# Designing a minibinder for a Ruminococcus KNR4-like protein

The target is the KNR4-like cell wall assembly/cell proliferation coordinating protein from Ruminococcus.

Target sequence: MYIPDIPNNNLKPQLEELVYIASKIDTEVSEDDKYSLIFYFNASATEEEIKNLEKEIDTSLPIGYKEFLFFSNGAQLCGHYAEFSNTARVAKINKLKKTPDFPEDYIIIAKIIGDGEILCFSKETGKIIRYYDGREITFDDFYLAFRWLLELIRNSAEEYVDL

Starting binder sequence: GKPYTPVRKLNREEFKEFAIYSKEFRKEAREYVKDNYPDKEINDIDVYLYEDDGDFVYELVVYFEDGDRITIDFRVR

This is the structural model for those sequences.
């Protein structure tokens, strides 16, 4: 399994936990069970890729989300629990997947749980939103949202491995 | 809007099945598009799951590069 270098930033402790969980599953879980728990990481986003996305969506990215992209430019985390799109696809997804009812200032960055729940950020507030069919749960920043996501991943992994 | 996706947590076996069927149905959807929309290029396929009359229904939304989309449903009994 390819694992990018973890940048020395504020998200580092959470990324270290993520990599630890991913590595435990990769080494200790059978191939049959691990199929539904796949982690997939990409090369780190470059500064240019970040700037191109920010230009396409006409806003700056929340700092914690940018830090995640500098670790992995998109990712699949624990099967379909979280699928973060790479920077080029984030630009396309926000043009192609929004319905007229979807809040205009929300930028879609990931799918959560694989059942239509998405993760967005608000261009106006910089907050992170779990969004499902008009229902919202808001996090003050990406670090809080990512902590929640790690707890989901940890709970799922603990059914298969000791952490 | 779509029918409400169940908020209940999928158990271990249901989650494993979701991963398997999602992969299989994505493959079937790509074949369907090749046969019925040969001039379209697929951008992405999203998979949504809901229950209907005790069965799981997999709704695949195919997004095309040109901005069009189609929906394909698969029922698992």
């Amino acid at each position: 399994m390819y694992i990018p270098d973890i940048p020395n930033n504020n998200l580092k402790p959470q990324l270290e936990e993520l990599v630890y969980i991913a590595s435990k599953i990769d080494t200790e879980v059978s191939e049959d069970d691990k199929y539904s728990l796949i982690f997939y990481f990409n090369a780190s986003a470059t500064e240019e890729e970040i700037k191109n996305l920010e230009k396409e969506i006409d806003t700056s990215l929340p700092i914690g989300y940018k830090e995640f992209l500098f670790f992995s430019n998109g990712a699949q985390l624990c099967g379909h629990y979280a699928e973060f799109s790479n920077t080029a696809r984030v630009a396309k997804i926000n043009k192609l997947k929004k319905t007229p009812d979807f809040p205009e200032d929300y930028i879609i960055i990931a799918k959560i749980i694989g059942d239509g729940e998405i993760l967005c950020f608000s261009k106006e507030t910089g907050k992170i939103i779990r969004y499902y069919d008009g229902r919202e749960i808001t996090f003050d920043d990406f670090y809080l949202a990512f902590r929640w996501l790690l707890e989901l991943i940890r709970n799922s992994a603990e059914e298969y491995v000791d952490l | 809007g779509k029918p409400y996706t169940p908020v209940r947590k999928l158990n271990r076996e249901e989650f494993k099945e979701f991963a398997i069927y999602s992969k299989e149905f994505r493959k079937e959807a790509r074949e369907y598009v090749k046969d019925n929309y040969p001039d379209k290029e697929i951008n992405d396929i999203d998979v949504y799951l809901y229950e209907d009359d005790g069965d799981f229904v997999y709704e695949l939304v195919v997004y095309f590069e040109d901005g069009d989309r189609i929906t394909i449903d698969f029922r698992v009994r």

Every structure and binding effect described here is a computed prediction, not a measurement.

## 1. F15S, Y48F and Y63E

What happens when F15S in the binder's helix 1 joins Y48F and Y63E in strands 1 and 2? The mutant scores below the starting design, which remains the baseline. Two aromatic side chains become polar and a third loses its hydroxyl, but neither design has a reliable placement on the target, so contacts cannot explain the drop.

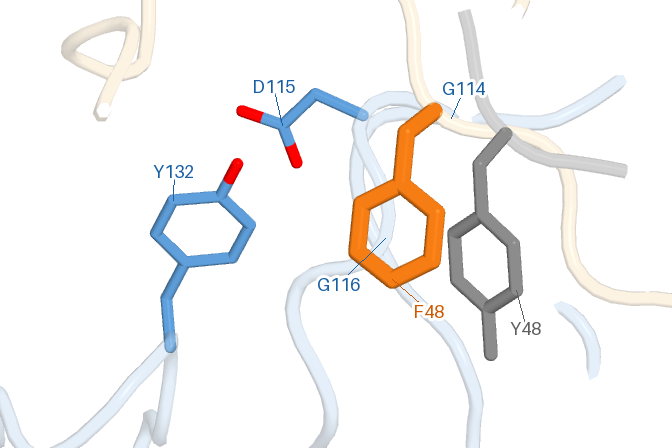
Y48F is shown with target G114, D115, G116 and Y132, with the old side chain gray, the new one orange and target residues blue. In every panel, a dashed line is a polar contact in that particular model; the text counts only contacts that most of the models share.

## 2. A19F, D44A and V47W

How does the binder fare with A19F in helix 1 and D44A and V47W in strand 1? It scores below the baseline. The swaps add two bulky rings and remove a negative charge. With the binding arrangement still uncertain, none can be singled out.

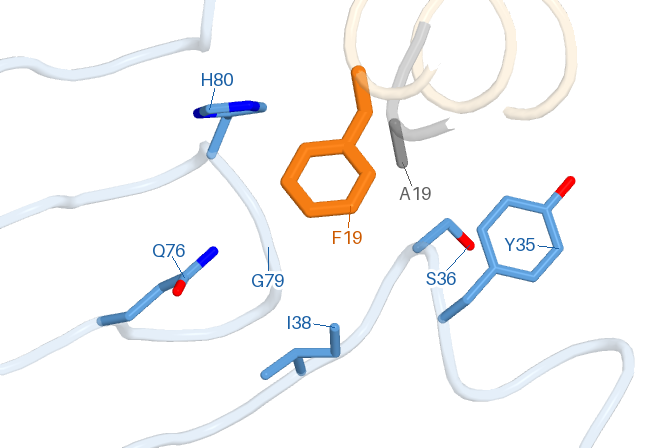
A19F is shown with target Y35, S36 and H80.

## 3. A19S

Does a hydroxyl at the same helix position, A19S, make a difference? The mutant scores about level with the baseline and is not kept. The new serine rests against target S36, but this contact brings no clear advantage.

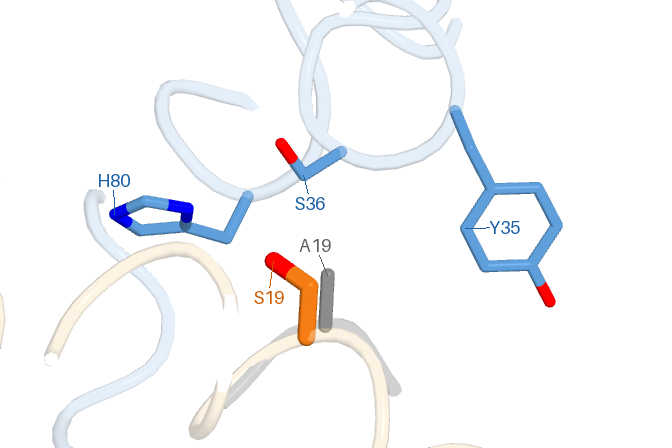
A19S is shown with target Y35, S36 and H80.

## 4. I20V

What about shortening the next residue by one carbon with I20V? The score is essentially unchanged, and the baseline stands. Both side chains are branched and hydrophobic, and neither gives a dependable picture of the complex.

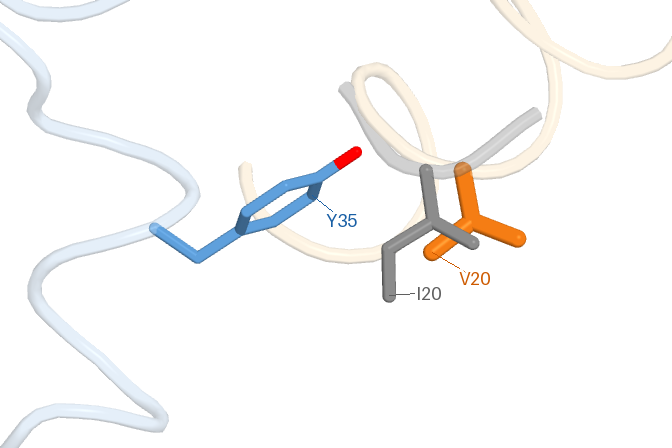
I20V is shown with target Y35.

## 5. F15R

What does a positive charge in helix 1, F15R, do? This mutant scores above the baseline and replaces it. Where the phenylalanine had no trustworthy placement, the arginine forms a salt bridge with target E159. Pairing with that acid probably helps position the helix, and this time the gain belongs to a single swap.

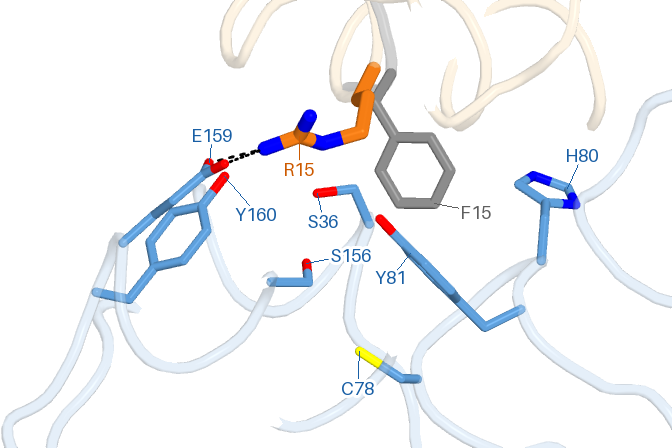
F15R is shown with target Y81, S156, E159 and Y160.

## 6. K2S, V7W and R8Y

How do K2S, V7W and R8Y, all in the binder's N-terminal loop, affect the design? Together they score far above the baseline, and all three carry forward.

K2 used its backbone to hydrogen-bond to target Y132. S2 instead bonds to the backbone of target D115 and lies against both residues. W7 keeps the valine's backbone hydrogen bond with target I113, while its broad ring reaches target S36, H80 and Y81. Y8 gives up the arginine's salt bridge with target D115, stays against I113 and adds contact with Y81. Aromatic packing plausibly outweighs the lost charge pair, though this mutant cannot apportion the credit.

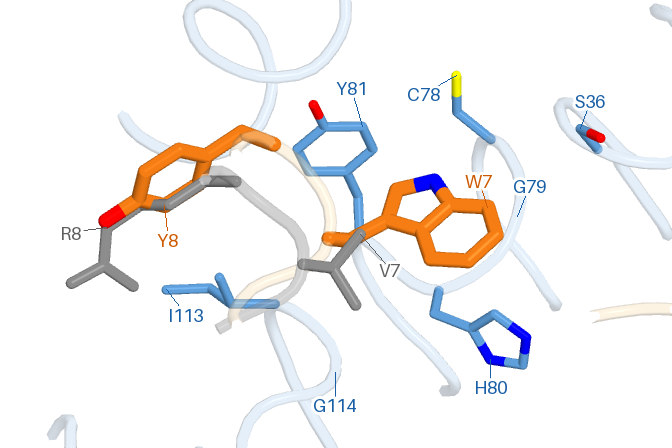
V7W and R8Y are shown with target S36, H80, Y81 and I113.

## 7. Y8I and F64N

What follows from Y8I in that loop together with F64N in strand 2? The score falls far below the baseline. I8 still meets target Y81 but no longer reaches I113, and binder E65 loses its salt bridge with target K92. Position 64 only grazes target L96 either way, so any harm from the asparagine may come through the binder's own fold. Either swap could be responsible.

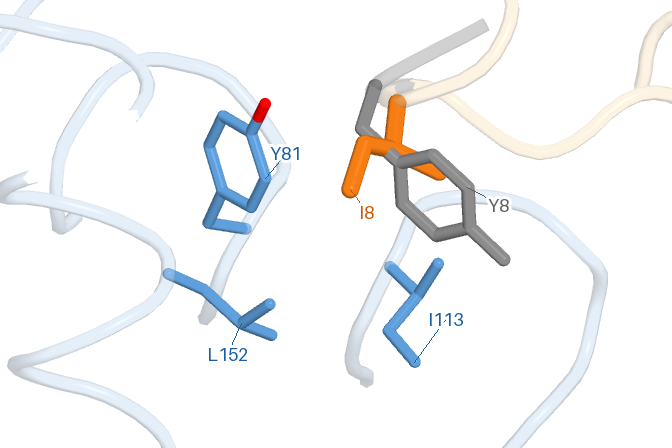
Y8I is shown with target Y81, I113 and L152.

## 8. S2K

What if S2K alone restores the loop's original lysine? The mutant scores below the baseline. The serine's hydrogen bond to the target D115 backbone and its packing give way to a backbone bond with target Y132. Binder P3 also loses touch with Y132. This isolates a benefit of serine, whose small polar side chain probably lets the loop sit closer.

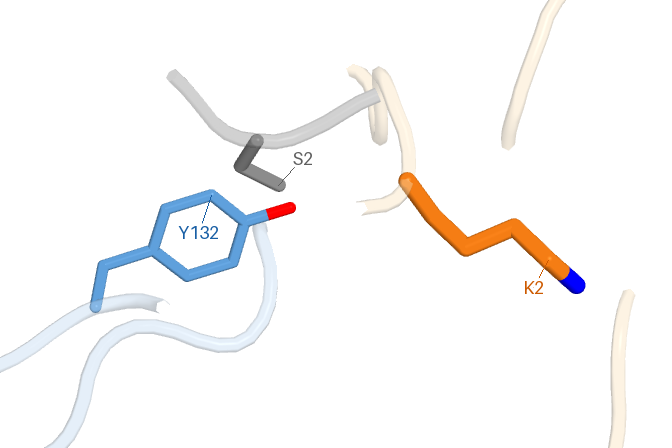
S2K is shown with target Y132, with the old binder laid onto the new pose.

## 9. Y4N and W7Y

How does the loop respond to Y4N and W7Y? This pair scores far below the baseline. Y4 lay against target D115, whereas N4 finds no lasting partner. Y7 packs against target H80, Y81 and I113 and bonds to the S36 backbone, but the backbone link to I113 disappears. Binder S2 lets go of target D115 too, suggesting that the two swaps unsettle the loop as a whole.

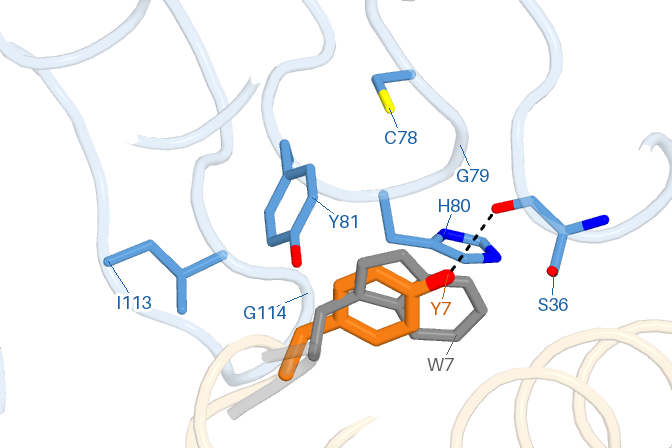
W7Y is shown with target S36, H80, Y81 and I113.

## 10. W7H and Y48S

Where do W7H in the loop and Y48S in strand 1 leave the design? They put it far below the baseline. H7 retains the backbone bond to target I113 and contact with Y81, but misses S36 and H80. S48 only skims target D115 and G116, which the tyrosine covered. Both swaps shrink a side chain, so lost packing at either site is a likely cause.

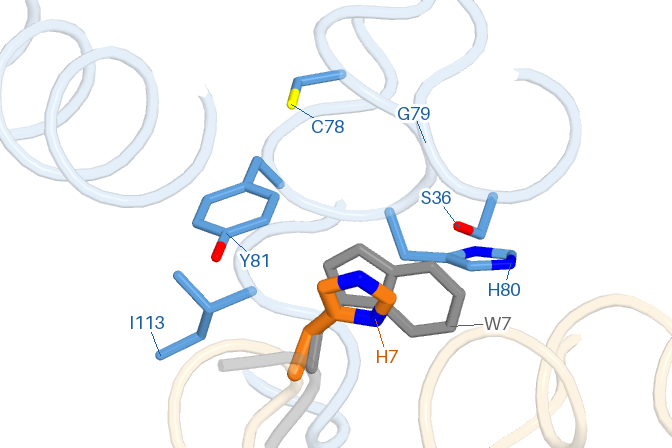
W7H is shown with target S36, H80, Y81 and I113.

## 11. D46P and R69P

What comes of D46P in strand 1 and R69P in strand 3? The mutant lands far below the baseline. D46 formed salt bridges with target K97 and K111, while P46 merely brushes K111. P69 loses the arginine's hydrogen bond to the target K97 backbone. Proline also lacks the backbone NH used in strand pairing, so the binder's sheet may suffer along with its interface.

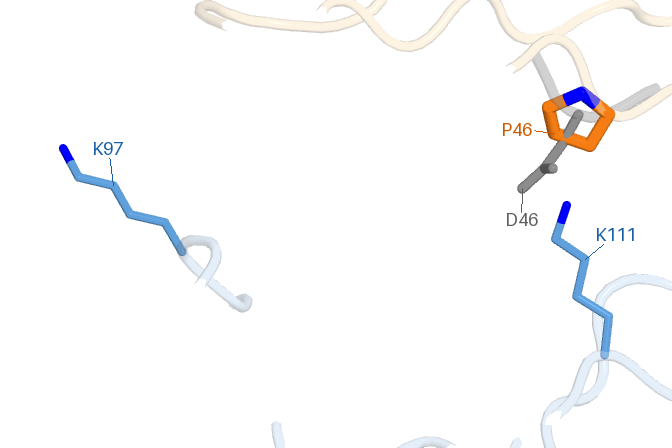
D46P is shown with target K97 and K111.

## 12. N43D and G67V

How does the sheet fare with N43D in strand 1 and G67V in strand 3? The mutant scores above the baseline and takes its place. N43 hydrogen-bonded to target R89, whereas the similarly shaped but charged D43 forms salt bridges with both R89 and K92. V67 packs against target L96, which glycine hardly reached. Both swaps seem suited to a basic patch with a leucine in it, although their separate effects are unknown.

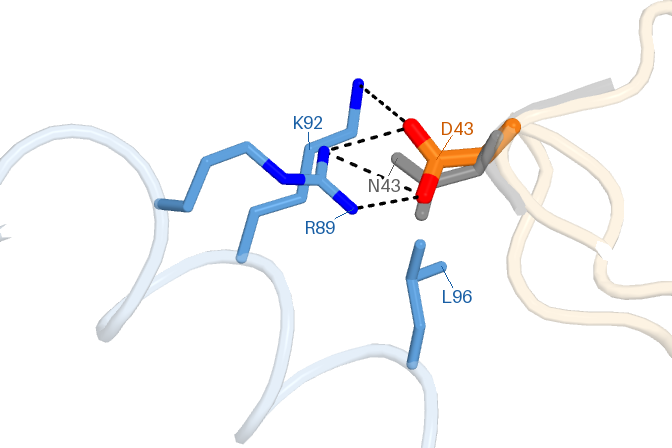
N43D is shown with target R89, K92 and L96.

## 13. S2K, R12K and V67G

What happens when R12K in helix 1 accompanies the reversions S2K and V67G? The result scores below the baseline. K2 again loses the hold on target D115, and G67 gives up the packing on target L96. K12 keeps the arginine's salt bridge with target D33 but drops its bond to the E159 backbone. Since S2K lowers the score by itself, this says little about R12K.

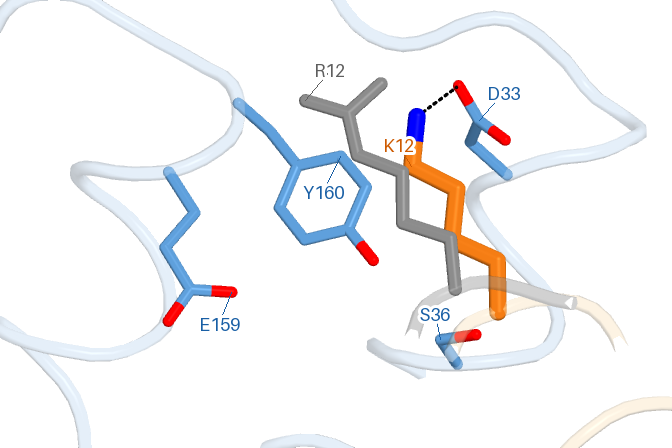
R12K is shown with target D33, E159 and Y160.

## 14. D43E and D46G

What is the effect of D43E and D46G, both in strand 1? The score drops far below the baseline, and the binder can no longer be placed reliably. The aspartates had paired with target R89, K92, K97 and K111. Glutamate keeps the charge at a longer reach, while glycine removes it and loosens the backbone. Losing D46 is a plausible cause, as with D46P, but neither mutant isolates it.

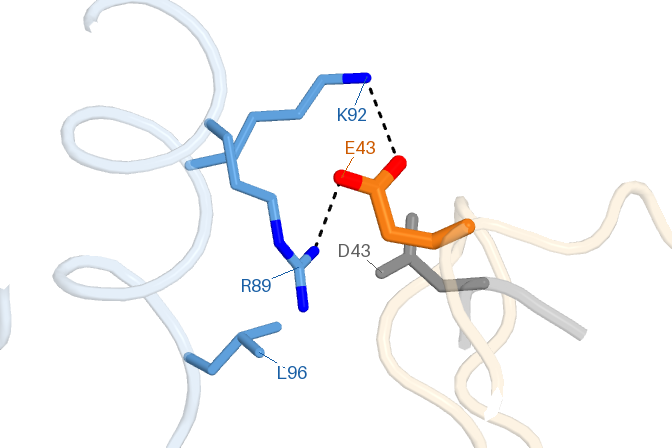
D43E is shown with target R89, K92 and L96.

## 15. F18W and Y63W

How do two tryptophans, F18W in helix 1 and Y63W in strand 2, compare with the existing rings? They score below the baseline. W18 meets target H80 as the phenylalanine did, gaining no new partner. W63 scarcely reaches target K97, against which the tyrosine packed. The extra bulk may fit poorly at one or both sites.

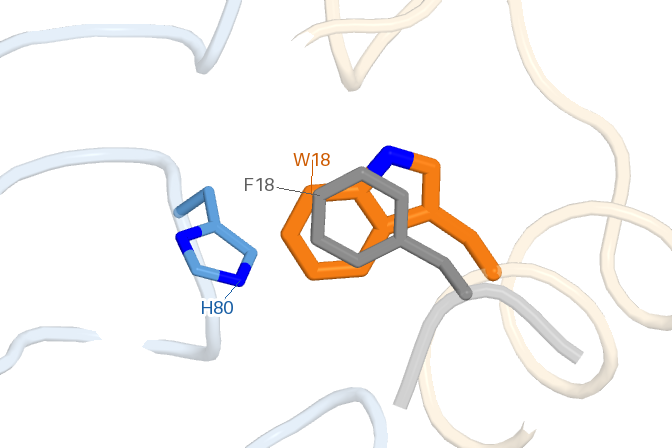
F18W is shown with target H80.

## 16. R12K and L60F

What does R12K in helix 1 do alongside L60F in strand 2? This mutant scores above the baseline, and both swaps are kept. K12 loses the salt bridge with target D33, retains the bond to the E159 backbone and packs against E159 and Y160. Binder A19 gains contact with target Y35. Neither residue at position 60 consistently touches the target, so F60 might act within the binder. The contacts do not clearly explain the gain.

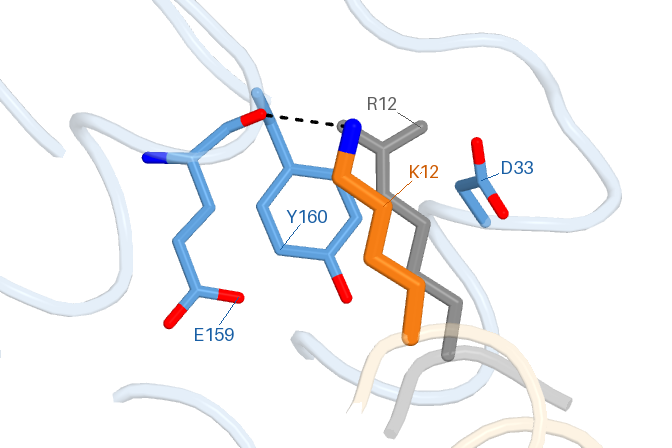
R12K is shown with target D33, E159 and Y160.

## 17. S2P and Y63E

How do S2P in the loop and Y63E in strand 2 turn out? Together they score below the baseline. P2 loses the serine's bond to target D115 and only grazes Y132. E63 makes a salt bridge with target K97 but surrenders the tyrosine's packing on L96 and K97. The new charge pair apparently does not make up for the combined losses.

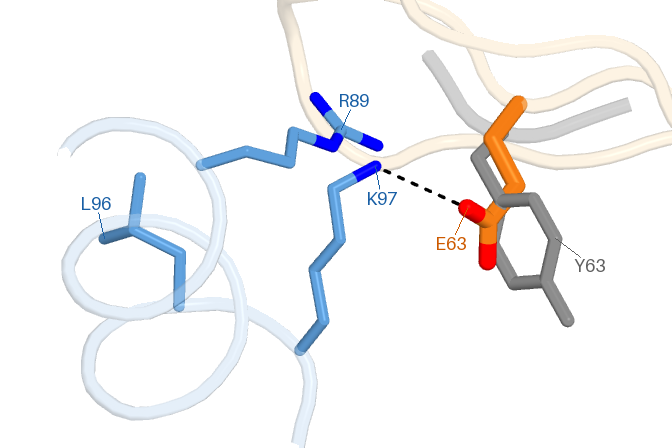
Y63E is shown with target R89, L96 and K97.

## 18. G1I and S2D

What do G1I and S2D do at the tip of the loop? The mutant scores far below the baseline. G1 lightly touched target Y132 and R135, while I1 has no stable contact. D2 leaves target D115 and Y132 and just brushes I137, and binder Y4 also comes away from D115. Repulsion between the two aspartates may displace the tip, though the isoleucine could contribute.

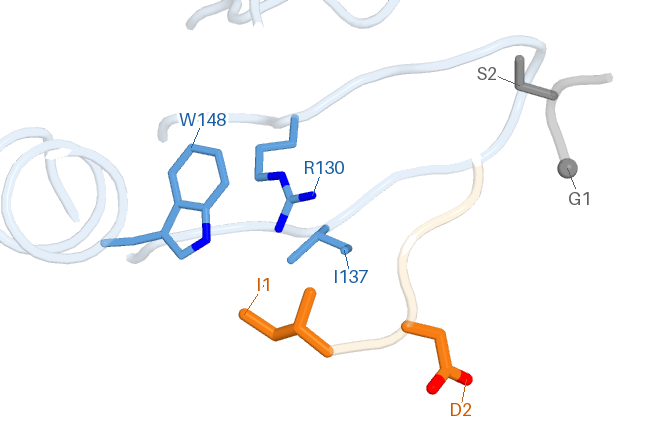
S2D and G1I are shown with target R130, I137 and W148, with the old binder laid onto the new pose.

## What this target wants from a binder

The best design is mutant 16, which carries K2S, V7W, R8Y, R12K, F15R, N43D, L60F and G67V. It scores far above the start and has a confidently predicted interface.

Final binder sequence: GSPYTPWYKLNKEERKEFAIYSKEFRKEAREYVKDNYPDKEIDDIDVYLYEDDGDFVYEFVVYFEDVDRITIDFRVR

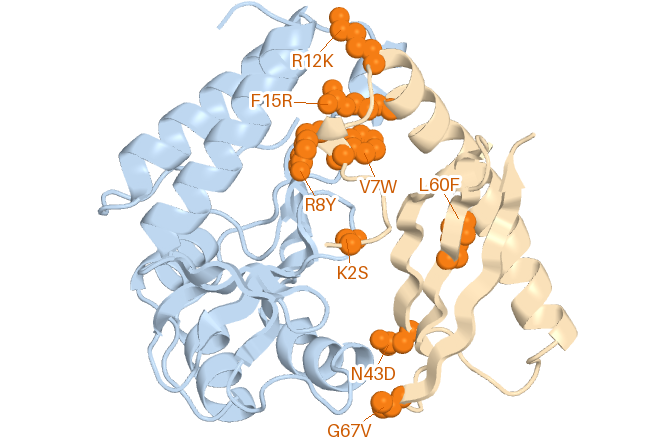
The final complex shows the target in pale blue, the binder in pale orange and the side chains that differ from the start as orange spheres.

In the binder's loop, the predictions favor a small hydrogen-bonding serine at position 2 and a tyrosine at 4, both against target D115. They favor tryptophan at 7, spanning target S36, H80 and Y81 while its backbone bonds to I113, and tyrosine at 8 against Y81.

On helix 1, they favor positive side chains facing the target's acids. Binder R15 pairs with target E159 and hydrogen-bonds to Y81 and S156, K12 meets target E159 and Y160, and K16 pairs with target D33. Along the sheet, they favor the opposite charge, with binder D43, D44, D46 and E65 facing target R89, K92, K97 and K111. Packing completes this surface, with binder Y48 on target D115 and G116, and binder Y63 and V67 on target L96.

The predictions argue against lysine at position 2. More tentatively, because these swaps come in groups, they disfavor proline or aspartate there, smaller residues at 4, 7, 8 and 48, tryptophan at 18 or 63, proline in the strands, and removal of the acid at 46.